Student: What surface of the target does this binder cover?

Tutor: The target is an HPt domain-containing protein from Bordetella. The binder, an antibody Fv, lies across a mostly helical surface where charged side chains mix with leucines and alanines.

Student: Here is the target sequence: MAKHHQASGTLCVQWLCPGPAQQRALLELALRCLRDDRLEIRRALRQRDNATVRERLHRAKGAICTLWPDPETLARLEAVHRQLPRRGSQLWSQAAALESRLLQLEQAMLASLDALGGDPMAQEQQPAPP

And here is the starting design: VH: QVQLVQSGAEVKKPGASVKVSCKASGYADYDPRINWVRQAPGQGLEWIGWIRLKTGRKKYNEKFKGRVTMTRDTSISTAYMELSRLRSDDTAVYYCATDDIGTPSPFAYWGQGTLVTVSS VL: DIQMTQSPSSLSASVGDRVTITCKASQNVNNYFAWFQQKPGKAPKALIYSGSNLQSGVPSRFSGSGSGTDFTLTISSLQPEDFATYYCQQYYYTPYTFGQGTKLEIK

Structure prediction before any mutation:
Amino acid sequence: MAKHHQASGTLCVQWLCPGPAQQRALLELALRCLRDDRLEIRRALRQRDNATVRERLHRAKGAICTLWPDPETLARLEAVHRQLPRRGSQLWSQAAALESRLLQLEQAMLASLDALGGDPMAQEQQPAPP
Amino acid sequence: QVQLVQSGAEVKKPGASVKVSCKASGYADYDPRINWVRQAPGQGLEWIGWIRLKTGRKKYNEKFKGRVTMTRDTSISTAYMELSRLRSDDTAVYYCATDDIGTPSPFAYWGQGTLVTVSS
Amino acid sequence: DIQMTQSPSSLSASVGDRVTITCKASQNVNNYFAWFQQKPGKAPKALIYSGSNLQSGVPSRFSGSGSGTDFTLTISSLQPEDFATYYCQQYYYTPYTFGQGTKLEIK
């Protein structure tokens, strides 16, 4: 499992929605929710609000499992969850690693959104699933 | 709060080029899409293209193919739109506009506009 | 290109009136559609996004409706500061296109 991760998960939105407009809408919602969760995790960690951190980790995990499965990001979510009761230096290093992965995932989602909004007569190739 | 500040007015001769800047602030961890829109005196709005500030992904309106170049400088959070081989009908106010971080609203915030006058 | 046609091109109304402006897209834009207000010498100001969602800071007397090809902006009770030019816009496919504008004047 941890031997060799391909970079990134797979964009699954085209498998869940039949049309490009529905795919755009779902991806826009997912991106907004993920960004909100990332920012709220940061805030709640600084405020020592473990209940909120736990809740937002769970929300982010659900969205990623459904829309953009990424074993590395899921592992980072679980690592923060495990370190949360301890609140030592490992918590903060795992939180930083998670935030970096979430930013990378958000950029991949933005790239997909940018491709989906192209000229209807100029066929732009969507990013291929890995 | 998101804010877009544009460079000052320009007067150019036909055949020259103009480069307008748009400095964006209030986008901490986000990669905003900066749209360029122009408005000739007494006329409506015309979209030129967009560029992502951080990644540099871009789209152009085909109407401007070969004459427009969009670039950015990530170190100062600034987008640029360069229009070459200027004609008198390129006289317009050029706006940058960008999305709202919290909503799918791609033209939520607008710069103050940059008047470009092309005359001999 | 998706053409956006506004109606009417101009209208006169009194403070307190209910005003309706329509916009037709030449093809389906789903809900990737916006309304803007512009006063002379000023940049456009966003009013509505996604067809019906009120932009933050815009008074609730403004509302948007429609999807697909037919869209409507309604001002429920006109105020003195509402006299301006209004533009519709699609952002479904590039090039993003604007309507020709509707000038709303005081009667």

How should I read the positions and results?

Tutor: Numbering is sequential along each chain, with no antibody scheme applied. Every structure and binding outcome here is a prediction, with no measurement behind it.

Student: Will the target be bound less tightly after G to D at heavy-chain position 102?

Tutor: Yes, far less tightly, by prediction. This CDR-H3 glycine only grazes target R32, and the mutant has no reliable pose from which to read new contacts. An aspartate near an arginine sounds attractive, but it also adds bulk and restricts the backbone. The contacts don't establish the cause, and the starting sequence remains the working design.

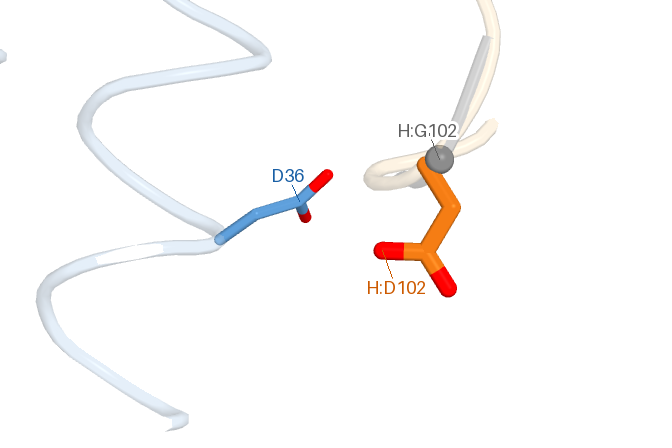
G to D at heavy-chain position 102 is overlaid on the earlier pose near target D36, with the old residue gray, the new one orange and the target's residues blue. In every panel, a dashed line is a polar contact in that particular model; the text goes by what most predictions agree on, which may be fewer bonds.

Student: Is binding impaired by R to T at heavy-chain position 33 together with P to I at heavy-chain position 104?

Tutor: Yes, predicted binding is severely impaired. Heavy-chain R33, in CDR-H1, forms a salt bridge with target D114, while P104, in CDR-H3, brushes target E28 and R32. The mutant cannot be placed with confidence. Threonine is short and uncharged, so losing the bridge is a plausible cause, but the effects of the two edits can't be separated.

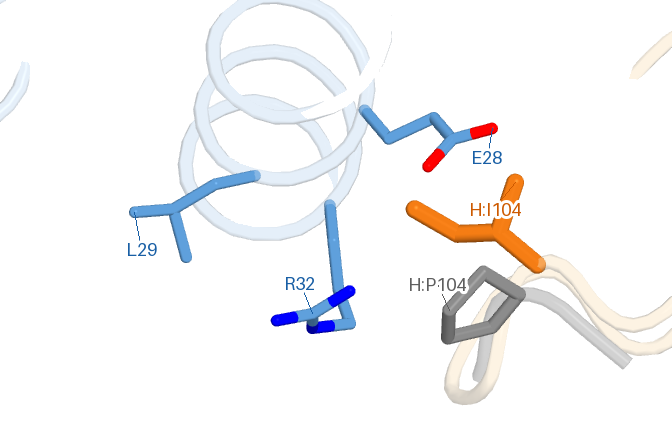
P to I at heavy-chain position 104 is overlaid on the earlier pose beside target E28, L29 and R32.

Student: Does the mutant with R to H at heavy-chain position 33 and R to K at heavy-chain position 57 outperform the working design?

Tutor: No, it is predicted to underperform badly. Like heavy-chain R33, R57 in CDR-H2 pairs with target D114, and it also rests against target A111. No trustworthy pose emerges for the mutant. Histidine is mostly neutral at physiological pH, and lysine keeps the charge but lacks arginine's broad hydrogen-bonding group, so either edit could weaken the hold on that aspartate.

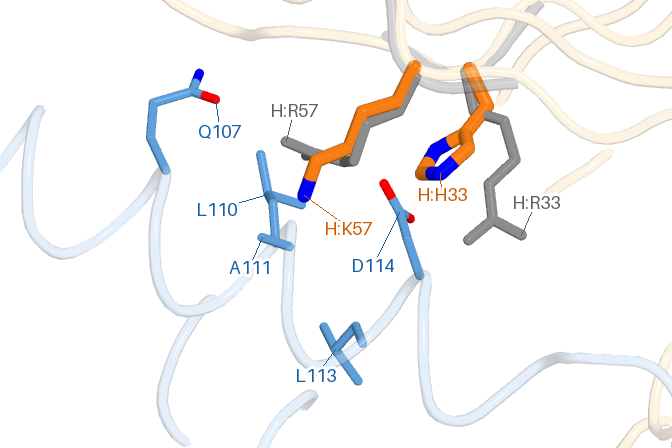
R to H at heavy-chain position 33 and R to K at heavy-chain position 57 are overlaid on the earlier pose with target Q107, L110, A111, L113 and D114.

Student: Should I prioritize R to H at heavy-chain position 52 with N to W at light-chain position 30?

Tutor: No, deprioritize it; computed binding falls sharply. Heavy-chain R52, in CDR-H2, lies against target D114 and forms another salt bridge to it. Light-chain N30, in CDR-L1, sits against target A21. The mutant's placement is uncertain, so the lost charge and tryptophan's bulk both remain suspects.

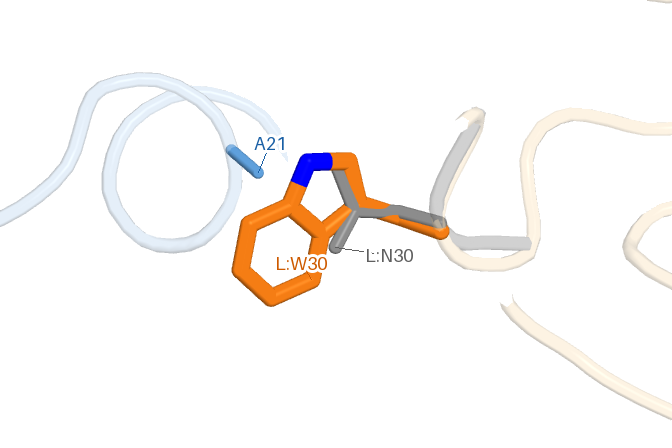
N to W at light-chain position 30 is overlaid on the earlier pose next to target A21.

Student: Does R to P at heavy-chain position 52, alone, strengthen binding?

Tutor: No, predicted binding gets much weaker, and no dependable pose is found. Proline cannot replace the salt bridge to target D114, and its ring may also distort the loop. This edit stands alone, so it shows that the position itself is sensitive.

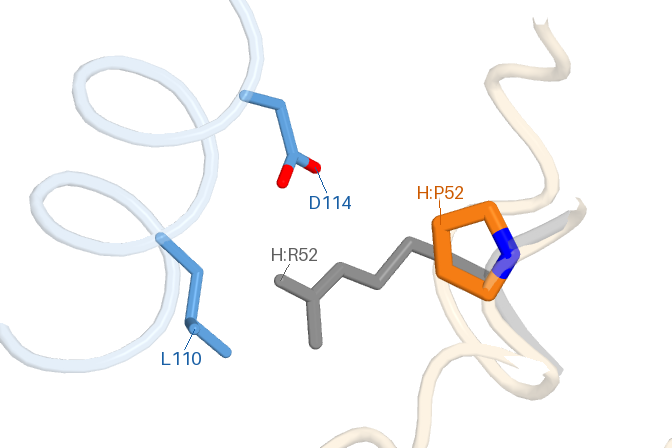
R to P at heavy-chain position 52 is overlaid on the earlier pose with target L110 and D114.

Student: True or false: Y to D at light-chain position 32 would cost some binding.

Tutor: True; a great deal is expected to be lost. This CDR-L1 tyrosine leans on target R24 and hydrogen-bonds to the backbone of target A25. The aspartate's contacts can't be assigned reliably. Although its charge complements arginine, it lacks the ring's reach and flat surface, which may matter more here.

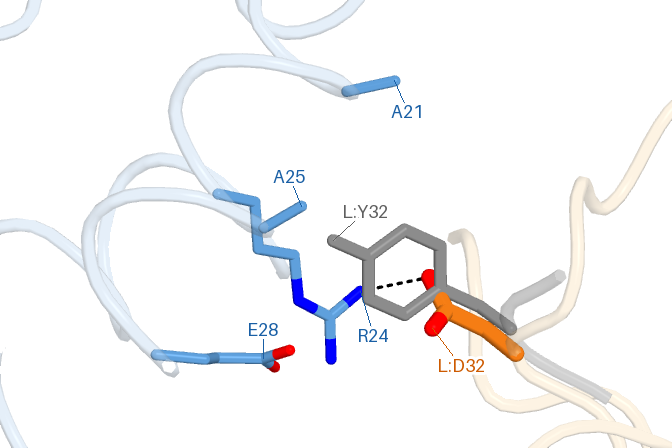
Y to D at light-chain position 32 is shown with target A21, R24, A25 and E28.

Student: Will the target be held less tightly after Y to N at light-chain position 32 and Y to R at light-chain position 96?

Tutor: Yes, less tightly in the prediction. Asparagine also removes the ring that lies on target R24. Light-chain Y96, in CDR-L3, only skims target G117, and arginine there adds a charge. With no convincing pose for the mutant, neither edit can take the blame alone.

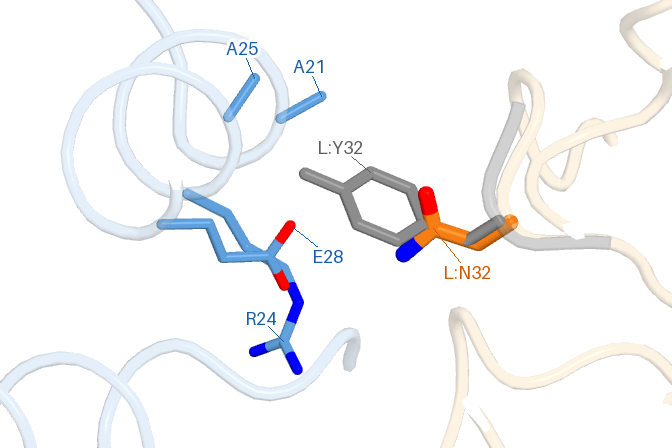
Y to N at light-chain position 32 is shown with target A21, R24, A25 and E28.

Student: Is binding impaired by P to F at heavy-chain position 104?

Tutor: Not at all; predicted binding is enhanced, and this becomes the working design. Where proline hardly reaches target E28 and R32, phenylalanine nestles against both, and against target L31 and L113. Its ring probably covers a nonpolar patch formed by the leucines and the carbon stems of the charged residues. Elsewhere, heavy-chain D31 gains a hydrogen bond to target Q107, while light-chain Y92 loses its packing against target R24. The earlier isoleucine here came with the loss of heavy-chain R33, so it says little about this patch.

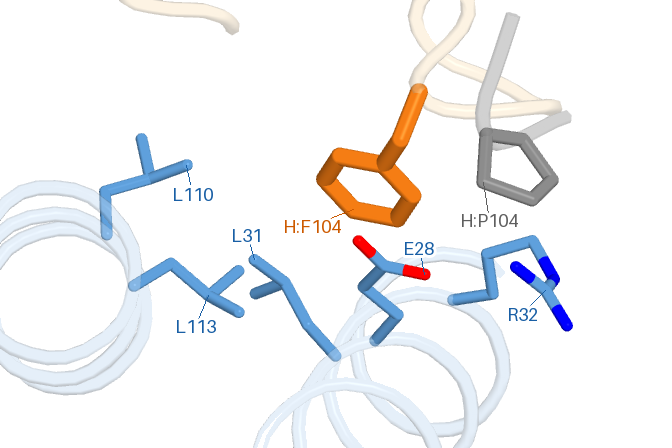
P to F at heavy-chain position 104 is shown with target E28, L31, R32, L110 and L113.

Student: Does Y to L at light-chain position 91 outperform this new working design?

Tutor: No, it underperforms by a wide computed margin. This CDR-L3 tyrosine makes a backbone hydrogen bond to target R24, whereas leucine keeps no consistent contact, and the binder shifts. Heavy-chain Y30 moves from target L110 to Q107, and light-chain Y92 regains its packing against target R24. Heavy-chain D29 escapes the like charge of target E99 but loses its bridge to target R42. Leucine has the same backbone atoms, so the ring may serve to hold the loop in position.

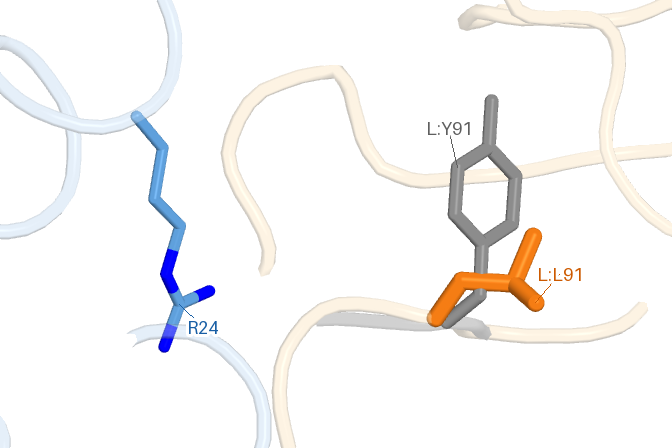
Y to L at light-chain position 91 is shown with target R24.

Student: Should I prioritize S to N at heavy-chain position 105?

Tutor: There is no particular reason to; predicted binding is essentially unchanged. Neither residue engages the target steadily from this CDR-H3 position, which may be why exchanging small polar side chains matters little. The working design keeps serine.

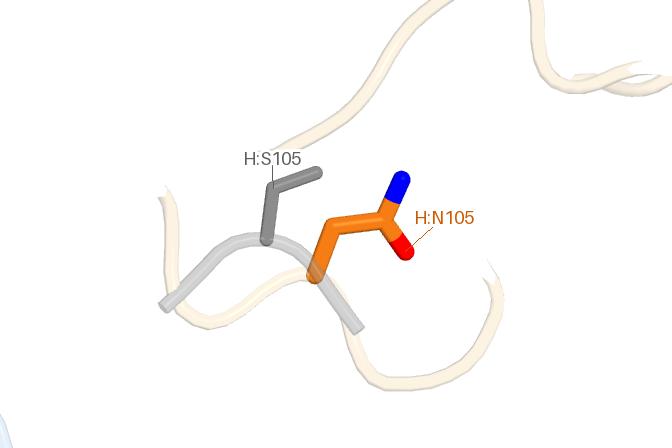
S to N at heavy-chain position 105 is shown with no target residue close enough to draw.

Student: Does Y to A at light-chain position 93 strengthen binding?

Tutor: No, modelled binding stays about the same. In the working design this CDR-L3 tyrosine makes only glancing contact with target G117, while alanine settles against target P120. The large ring seems dispensable, but the edit is not carried forward.

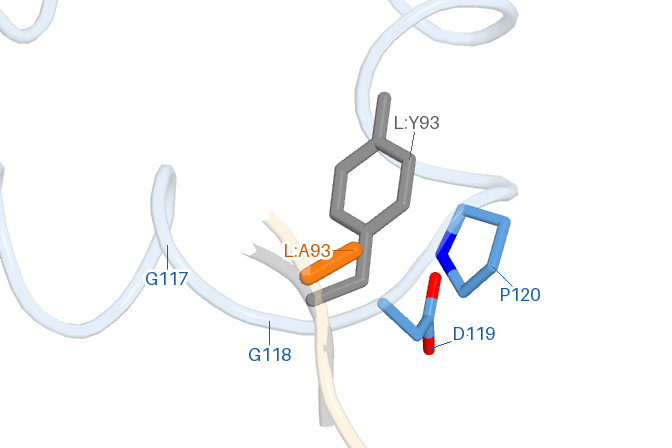
Y to A at light-chain position 93 is shown with target G117, G118, D119 and P120.

Student: True or false: G to D at heavy-chain position 102 plus Y to F at light-chain position 32 would cost some binding.

Tutor: False; binding is predicted to be retained, and the working design stays as it is. Where glycine grazes target R32, aspartate makes a backbone hydrogen bond to it. Phenylalanine keeps tyrosine's packing against target R24 and adds target A21, consistent with the ring mattering more than the hydroxyl. Heavy-chain D29 and Y30 gain packing against target L103 and R35 respectively, and heavy-chain I101 trades packing against R35 for a backbone hydrogen bond. The same aspartate fares very poorly in the starting design, so its effect seems to depend on context, perhaps on either new phenylalanine.

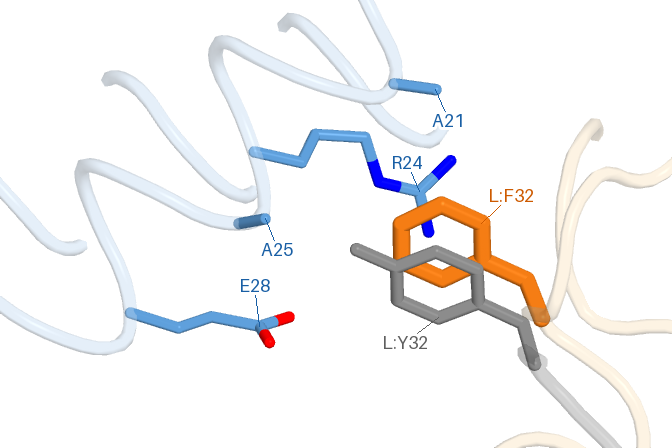
Y to F at light-chain position 32 is shown with target A21, R24, A25 and E28.

Student: Will the target be bound less tightly after T to A at heavy-chain position 55 and Y to V at light-chain position 92?

Tutor: No, more tightly by prediction, and both edits join the working design. Heavy-chain position 55, in CDR-H2, just brushes target Q107 before and after. In CDR-L3, valine keeps the backbone hydrogen bond to target R24 but gives up tyrosine's packing against target A21. Farther away, heavy-chain D29 gains a salt bridge to target R35. Smaller side chains may let the interface settle, but the local contacts don't explain the gain, and neither edit can claim it alone.

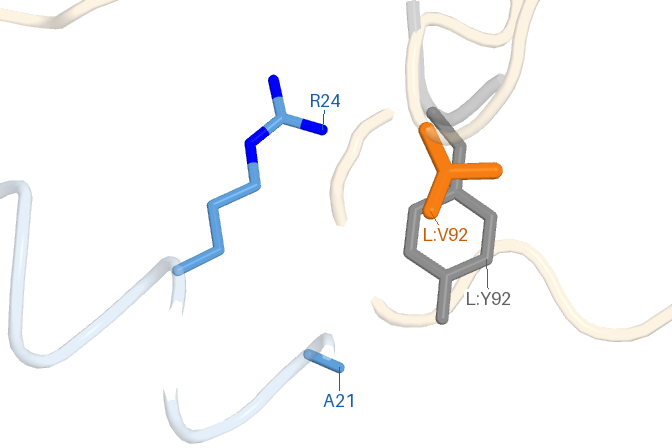
Y to V at light-chain position 92 is shown with target A21 and R24.

Student: Is binding impaired by D to F at heavy-chain position 29 with R to G at heavy-chain position 52?

Tutor: Yes, heavily impaired in the prediction. Heavy-chain D29, in CDR-H1, bridges to target R35, R38 and R42 and touches L103, despite the like charge of target E99 nearby. Heavy-chain R52 lies against target L110 and pairs with D114. The mutant yields no credible pose. Both edits remove complementary charges, a likely cause, though their shares are unknown.

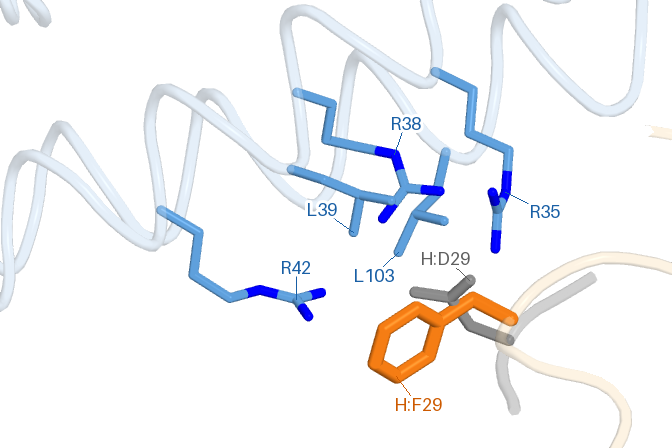
D to F at heavy-chain position 29 is overlaid on the earlier pose with target R35, R38, L39, R42 and L103.

Student: Which design comes out best overall?

Tutor: The one carrying P to F at heavy-chain position 104, T to A at heavy-chain position 55 and Y to V at light-chain position 92. It is predicted to bind far better than the start, with moderate confidence in its interface. Its sequence is: VH: QVQLVQSGAEVKKPGASVKVSCKASGYADYDPRINWVRQAPGQGLEWIGWIRLKAGRKKYNEKFKGRVTMTRDTSISTAYMELSRLRSDDTAVYYCATDDIGTFSPFAYWGQGTLVTVSS VL: DIQMTQSPSSLSASVGDRVTITCKASQNVNNYFAWFQQKPGKAPKALIYSGSNLQSGVPSRFSGSGSGTDFTLTISSLQPEDFATYYCQQYVYTPYTFGQGTKLEIK

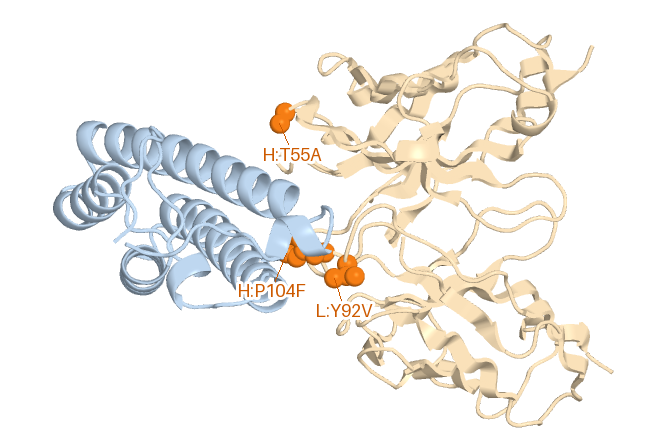
The whole final complex is shown with the target pale blue, the binder pale orange and side chains that differ from the start as orange spheres.

Student: So what does this target want from a binder?

Tutor: The predictions favor arginines at heavy-chain positions 33, 52 and 57 around target D114, and an aspartate at heavy-chain position 29 facing target R35, R38 and R42. Of these, only position 52 is edited on its own. They also favor phenylalanine at heavy-chain position 104, reaching target L31 and L113.

Near target R24, they favor an aromatic ring at light-chain position 32 and tyrosine at light-chain position 91. Valine at light-chain position 92 and alanine at heavy-chain position 55 are favored as a pair, while light-chain position 93 tolerates alanine and heavy-chain position 105 tolerates asparagine. They argue against stripping the complementary charges, putting a short polar residue at light-chain position 32, or swapping the ring at light-chain position 91 for leucine.